# Design review: a minibinder against a Bacillus DUF3846 domain-containing protein

Target sequence: MKIKKINWISQEASEAEVIVTDGELEIMCFAQPLNYLKENELLEPIYCLDVSDLVKAELSEYRIEKLDDNFSYSFLGQLIDKRDEKVKVGGLLLELGYNIPGDINEGDFISFNCQRLDIY

Starting binder sequence: GEEELEREIEAVKKALREAYSQYLPVEVELPSGVMIFESSSEALRFLKELWKELKEVRREEEEAAQ

This is the structural model for those sequences.
Amino acid sequence: MKIKKINWISQEASEAEVIVTDGELEIMCFAQPLNYLKENELLEPIYCLDVSDLVKAELSEYRIEKLDDNFSYSFLGQLIDKRDEKVKVGGLLLELGYNIPGDINEGDFISFNCQRLDIY
Amino acid sequence: GEEELEREIEAVKKALREAYSQYLPVEVELPSGVMIFESSSEALRFLKELWKELKEVRREEEEAAQ
Repeated sequence: MKIKKINWISQEASEAEVIVTDGELEIMCFAQPLNYLKENELLEPIYCLDVSDLVKAELSEYRIEKLDDNFSYSFLGQLIDKRDEKVKVGGLLLELGYNIPGDINEGDFISFNCQRLDIY
Repeated sequence: GEEELEREIEAVKKALREAYSQYLPVEVELPSGVMIFESSSEALRFLKELWKELKEVRREEEEAAQ
């Protein structure tokens, strides 16, 4: 997954909104400071700030819905690392920093919301 | 303990939500005092370390209860 587009919020603060893509899916992330250039590959998962409403999904598919809020998203993805709370949404790798219920295991699909996506 | 780490995590999350656009350096009011981060990225790295620590405390509590 890589930086597709950079939209500076404040050049003085190195604060930016960036579009990150896996070649098919796109998400808008926040960075301050932004340490990447356009087309640079991300080496770390994208952080989901304030995850909520996490449940086991009935559908085994990837979904991304940008909510009407400034940075909020709803996701449907596959839990691939329960210990470190990593989720795959297509070729995008997210880390949740949020407790995974005991009845959800690696390979299961989950639905959740977050308030913002941060990179660093 | 666990409750203290939970409060610290929420405090850093609050500061990160508020740090959008104009609020640098990032100031976090922790139960132990005020902590200052030069950037949102530094505050986020600290949040991730707190989360790791909380998970370790939870794991140890579960093992002690076995």

All structures and binding effects described here were predicted by computation, not measured in a laboratory.

## 1. Y20R

With Y20R made, the parent was predicted to remain by far the better binder. Binder Tyr20, in a loop, had rested against target Ile9, Phe30 and Phe71 and hydrogen-bonded to target Glu17. Arg20 instead formed a salt bridge with target Asp50, and the binder docked differently. A flexible, charged side chain was probably a poor substitute for a ring on that hydrophobic patch.

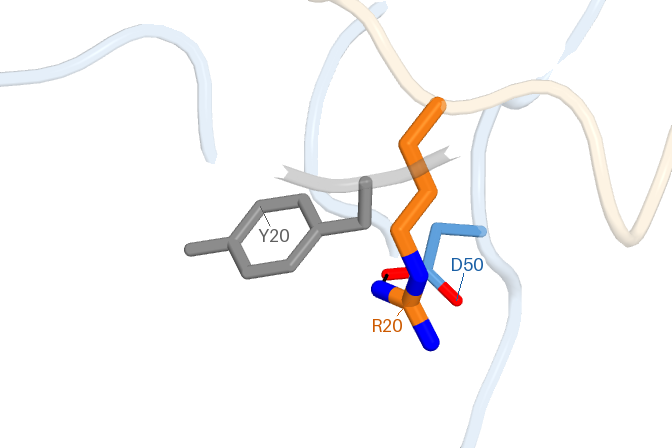
Y20R near target Asp50, with the parent laid onto the new pose, the old side chain gray, the new one orange and target residues blue. Only one of the repeated predictions is pictured each time, with dashes for its possible hydrogen bonds; the discussion ignores those that don't recur across predictions.

## 2. L16W/S40H/R45M

The predicted effect of L16W/S40H/R45M on binding was unfavorable. In binder helix 1, Trp16 still touched target Leu49 and reached Asp118, but lost the backbone hydrogen bond to Arg116. His40 and Met45, in helix 2, kept their predecessors' contacts. Binder Tyr20 lost target Ile9 and Glu17, suggesting that added bulk had disturbed its seating.

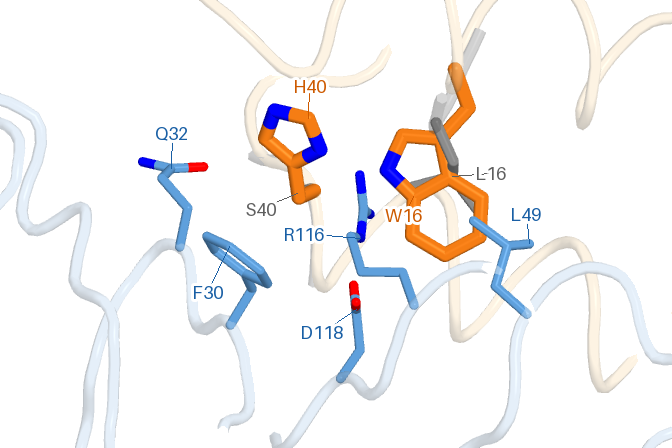
S40H and L16W with target Gln32, Leu49, Arg116 and Asp118.

## 3. Y20P/S41K/W51R

With Y20P/S41K/W51R, binding was expected to be much poorer. Pro20 touched only Phe30 of the target's hydrophobic patch. In helix 2, Lys41 added contacts with target Pro33 and Tyr120, while Arg51 paired with target Glu85 but gave up the tryptophan's packing against Tyr98 and Asn99. Losing both aromatic rings plausibly outweighed the gains.

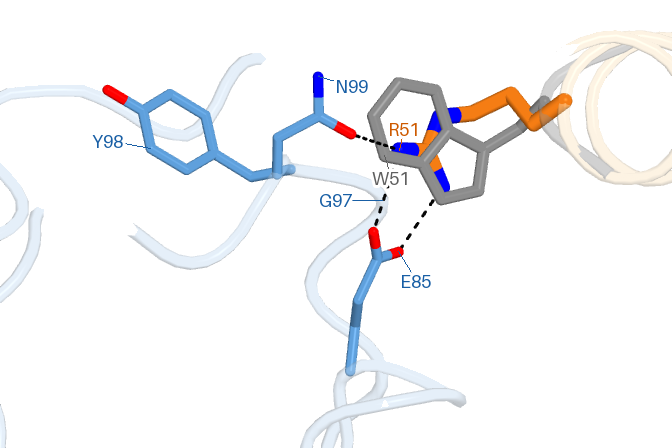
W51R with target Glu85, Gly97, Tyr98 and Asn99.

## 4. R17E/Y20P/W51R

Modelled binding by the R17E/Y20P/W51R variant trailed far behind that of the parent. No reliable pose emerged, so only the old contacts offered clues. The same two rings were gone, and the helix 1 arginine that had paired with target Asp50 became a potentially repulsive glutamate.

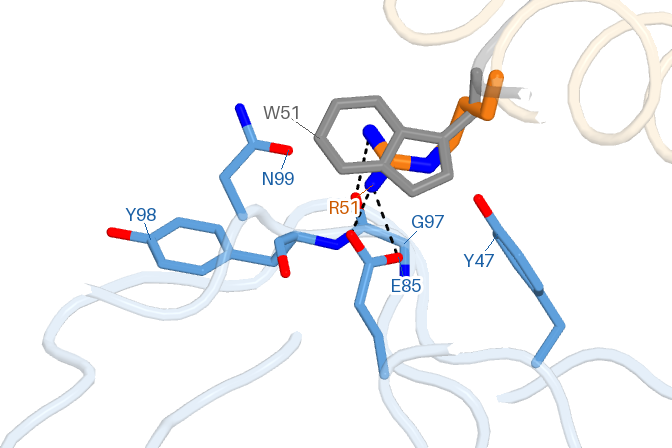
W51R with target Tyr47, Glu85, Gly97, Tyr98 and Asn99.

## 5. R17Q/R45F/R58K

The R17Q/R45F/R58K mutations increased the binder's predicted affinity, and this variant became the parent. Gln17 traded the salt bridge with target Asp50 for a hydrogen bond and leaned against Leu49, while binder Lys13 gained contact with Asp50. In helix 2, Arg45 had rested on target Tyr120 and Arg58 had grazed Asn99; neither replacement held a lasting contact. The rearrangement around Asp50 may have helped, but none of these mutations was tested alone.

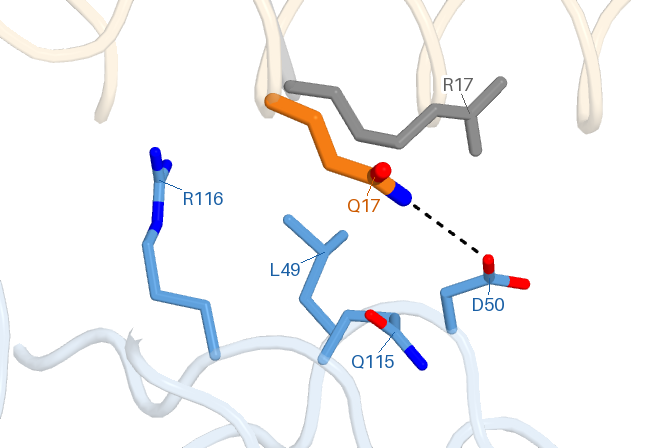
R17Q with target Leu49, Asp50, Gln115 and Arg116.

## 6. L47W

L47W left the parent the far better binder in the prediction. In helix 2, Trp47 kept the leucine's contact with target Tyr47 and reached Gly97. However, binder Lys48 lost its packing against target Tyr47, as did Lys13 against Asp50. The large indole probably crowded a site that leucine already fitted.

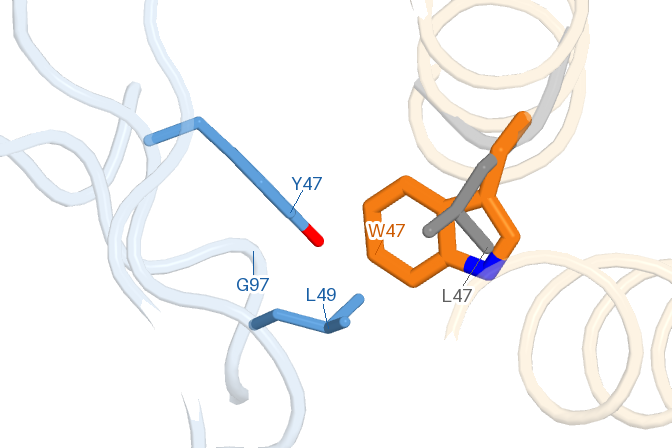
L47W with target Tyr47, Leu49 and Gly97.

## 7. L16A/Y20F/L24M

The computed effect of L16A/Y20F/L24M on binding was unfavorable. Ala16 no longer reached target Leu49, and Met24, in the loop, let go of Gln32. Phe20 kept the hydrophobic patch but lacked the hydroxyl that had bonded to target Glu17. New contacts from binder Ser40 to target Phe30, Arg116 and Asp118 apparently did not compensate.

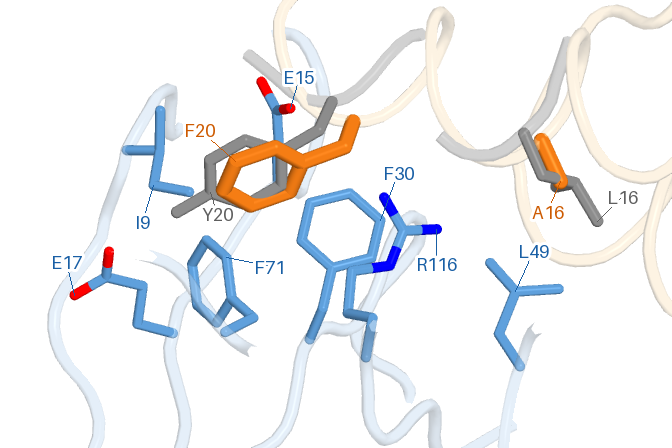
Y20F and L16A with target Ile9, Glu17, Phe30, Leu49 and Phe71.

## 8. K13N/L24F/S40L

With K13N/L24F/S40L, binding was predicted to be much poorer. In helix 1, Asn13 replaced the salt bridge to target Asp50 with a hydrogen bond and lost Leu49. Phe24 stayed on target Gln32, while Leu40 spread onto Phe30, Ala31 and Asp118, and neighboring binder Ser41 lost a hydrogen bond to Gln32. The extra packing may have been worth less than the polar contacts lost.

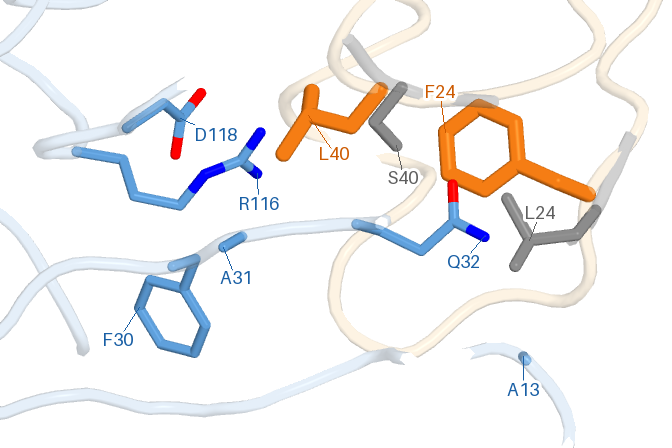
S40L and L24F with target Phe30, Ala31, Gln32 and Asp118.

## 9. K55E

Computed binding by the K55E variant fell far short of the parent's. Lys55, in helix 2, had formed a salt bridge with target Glu85 and a hydrogen bond to the Arg83 backbone. The variant could not be placed with confidence, but repulsion from target Asp84 and Glu85 was a likely cause.

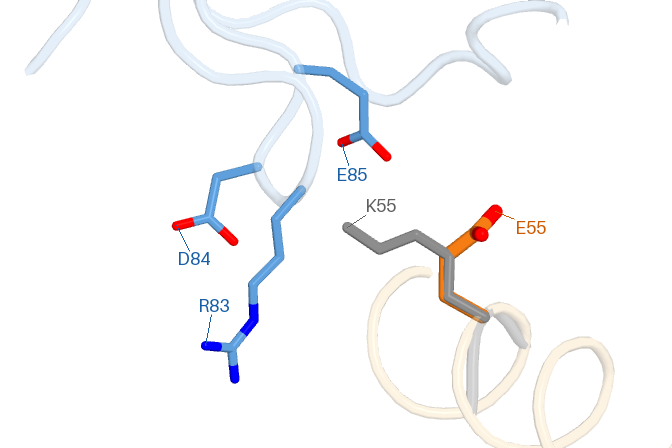
K55E, laid onto the parent's pose, with target Arg83, Asp84 and Glu85.

## 10. L16I/L24K/L44F

The L16I/L24K/L44F mutations sharply decreased predicted affinity. Leu16 had contacted target Leu49, Leu24 had touched Gln32, and Leu44, in helix 2, had nestled against Tyr47 and Tyr120. Altered branching or a rigid ring may have spoiled the fit, but the pose was too uncertain to tell.

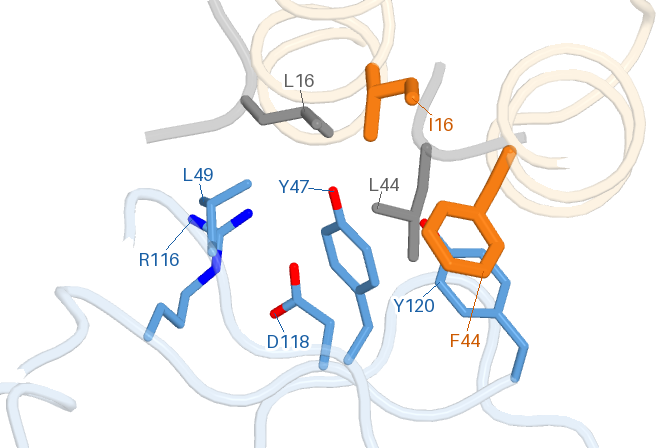
L44F and L16I with target Tyr47, Leu49, Arg116 and Tyr120.

## 11. K13H/Q17F/S39V

Against K13H/Q17F/S39V, the parent was predicted to be much the better binder. The mutations replaced both polar partners of target Asp50, along with a loop serine that had touched Gln32. No dependable pose resulted, though leaving the aspartate beside a phenylalanine without its lysine partner could have been costly.

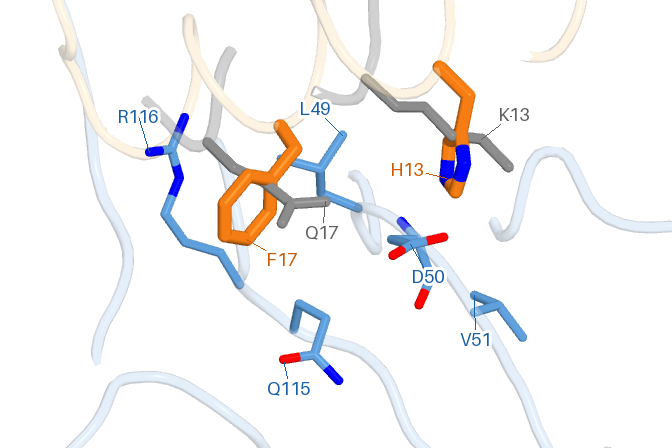
Q17F and K13H, laid onto the parent's pose, with target Leu49, Asp50 and Gln115.

## 12. V12F/Q17R/Y20R

The modelled effect of V12F/Q17R/Y20R on binding was unfavorable. Position 12, in helix 1, made no consistent contact before or after. Arg17 regained its salt bridge to target Asp50 while binder Lys13 lost its own. Arg20 only brushed target Ile9, Glu15, Phe30 and Phe71, again suggesting that arginine covered this patch poorly, although the setback was smaller than for Y20R in the starting binder.

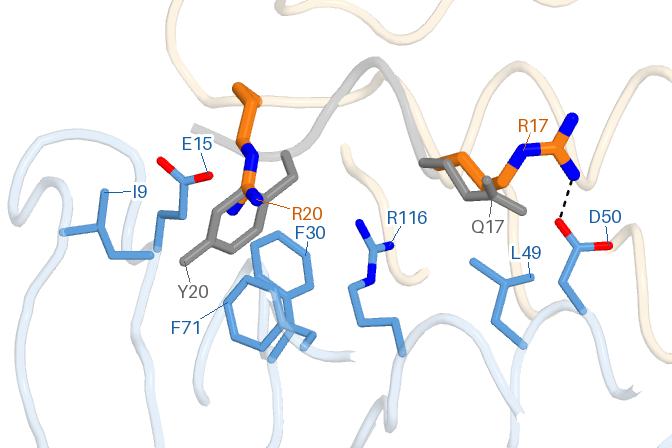
Y20R and Q17R with target Ile9, Phe30, Asp50 and Phe71.

## 13. L16I/E38A/L44R

With L16I/E38A/L44R, much weaker binding was expected. Ile16 preserved the leucine's contacts, and Ala38, in the loop, only skimmed target Gln32, against which binder Ser40 no longer packed. Arg44 kept target Tyr47 and Tyr120 and added a salt bridge to Asp118 and a hydrogen bond to the Ile119 backbone. These contacts did not explain so large a drop; the cost of burying a charge was one possibility.

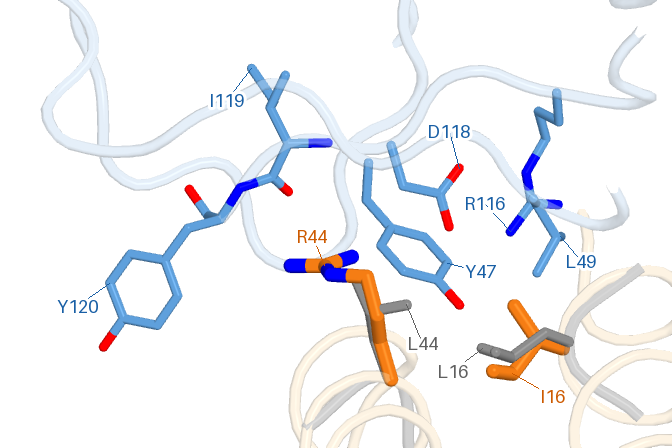
L44R and L16I with target Tyr47, Leu49, Asp118, Ile119 and Tyr120.

## 14. L24R

Predicted binding by the L24R variant surpassed that of the parent, and the mutation was carried forward. Leu24 had touched target Gln32, whereas Arg24 found no stable partner, so direct contacts did not account for the gain. Arginine may have suited an exposed loop position near an acidic target.

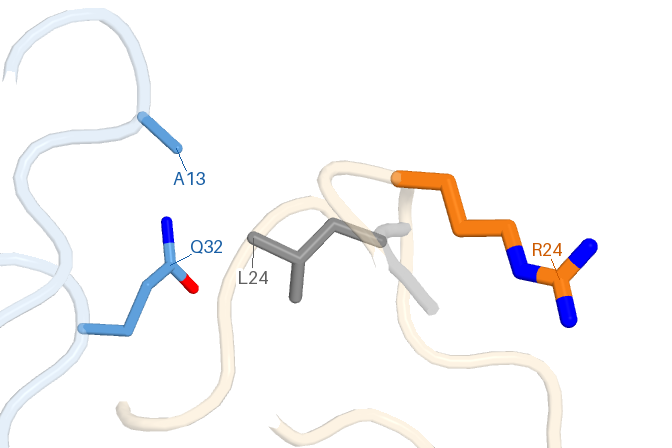
L24R with target Ala13 and Gln32.

## 15. W51Y

The W51Y mutation greatly decreased the binder's computed affinity. Trp51 had hydrogen-bonded to target Glu85 and lain across Gly97, Tyr98 and Asn99. The variant gave no trustworthy pose. Tyrosine is also aromatic and can donate a hydrogen bond, so the indole's particular size and geometry probably mattered.

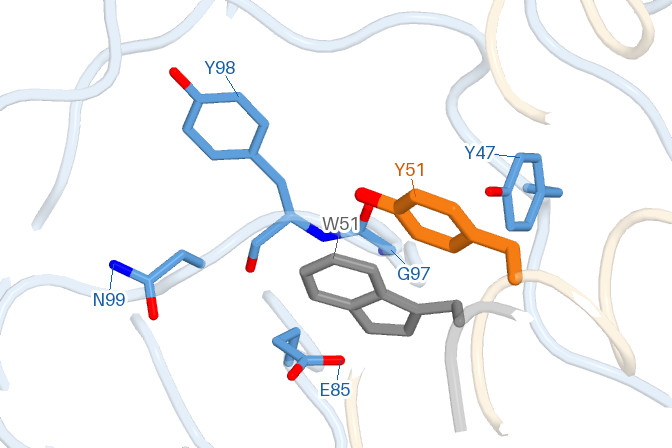
W51Y, laid onto the parent's pose, with target Glu85, Gly97, Tyr98 and Asn99.

## 16. L16E/L44F/K48L

With L16E/L44F/K48L made, the parent was expected to stay far ahead as a binder. The new pose was unresolved. Glu16 put a charge where leucine had met target Leu49, and Leu48, in helix 2, could supply neither the lysine's salt bridge to target Glu95 nor its hydrogen bond to Tyr120. L44F again accompanied a large loss, but not in isolation.

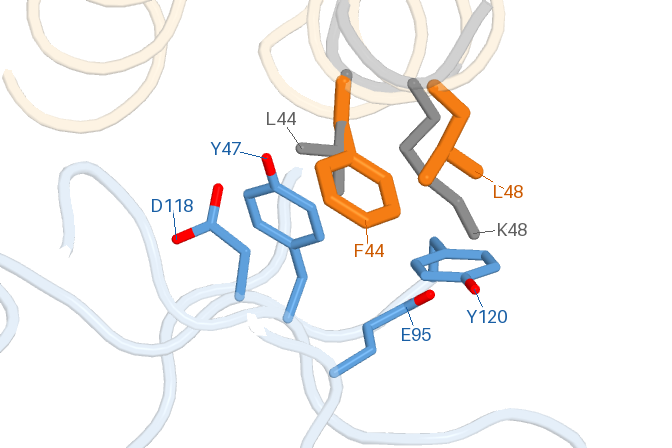
L44F and K48L, laid onto the parent's pose, with target Tyr47, Glu95 and Tyr120.

## 17. S39R/S41V/L44M

The predicted effect of S39R/S41V/L44M on binding was roughly null, and the parent was retained. Arg39 touched target Pro33 instead of Gln32. Val41 also met Pro33, losing the serine's side-chain hydrogen bond but keeping the backbone pairing with Gln32. Met44 held target Tyr47 and Tyr120, suggesting that a flexible hydrophobic chain could stand in for leucine.

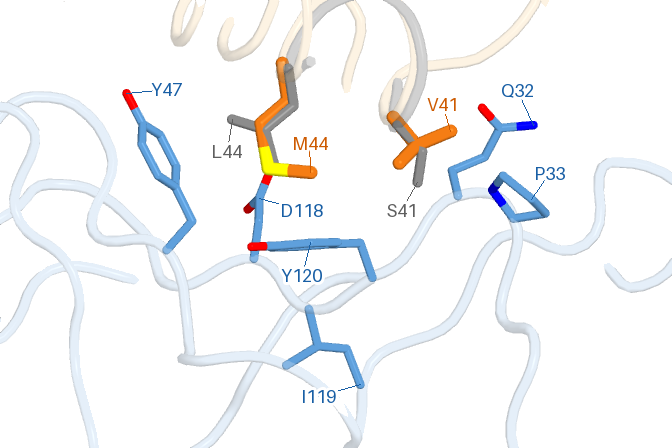
S41V and L44M with target Gln32, Pro33, Tyr47 and Tyr120.

## The best design and what the target wants

The best design was variant 14, which carried R17Q/L24R/R45F/R58K and was predicted to bind far better than the starting binder, with a confidently modelled interface.

Final sequence: GEEELEREIEAVKKALQEAYSQYRPVEVELPSGVMIFESSSEALFFLKELWKELKEVKREEEEAAQ

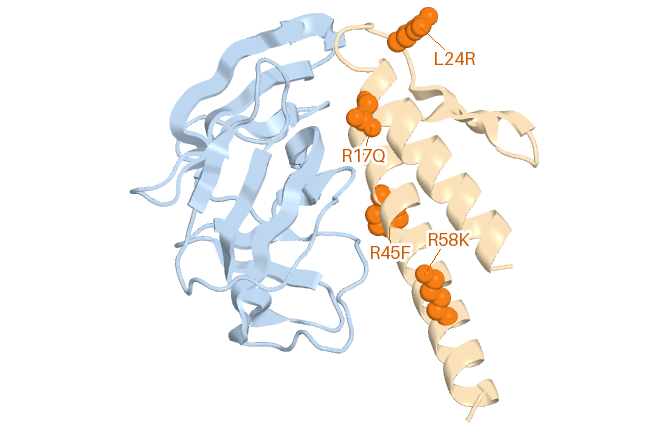
The final complex, with the target pale blue, the binder pale orange and side chains that differ from the start as orange spheres.

The predictions favor two aromatic anchors on the binder: Tyr20 against target Ile9, Phe30 and Phe71, with its hydroxyl on Glu17, and Trp51 against target Glu85 and Gly97 to Asn99. They also favor medium-sized aliphatic side chains, with binder Leu16 on target Leu49, and Leu44 and Leu47 on target Tyr47. Methionine was tolerated at 44 in combination.

The target's acids appear best met by lysines: binder Lys13 for Asp50, Lys48 for Glu95 and Lys55 for Glu85, though only the last was tested alone. Binder positions 40 and 41 pair with the backbone of target Gln32, with serine at 40 and serine or valine at 41. Arg24 is favored despite lacking a partner, and Gln17, Phe45 and Lys58 are supported as a set.

The predictions argue against arginine at binder position 20, tyrosine at 51, tryptophan at 47 and an acid at 55. Less certainly, because other mutations came with them, they also disfavor bulk at 40 and rings or charges at 16 and 44.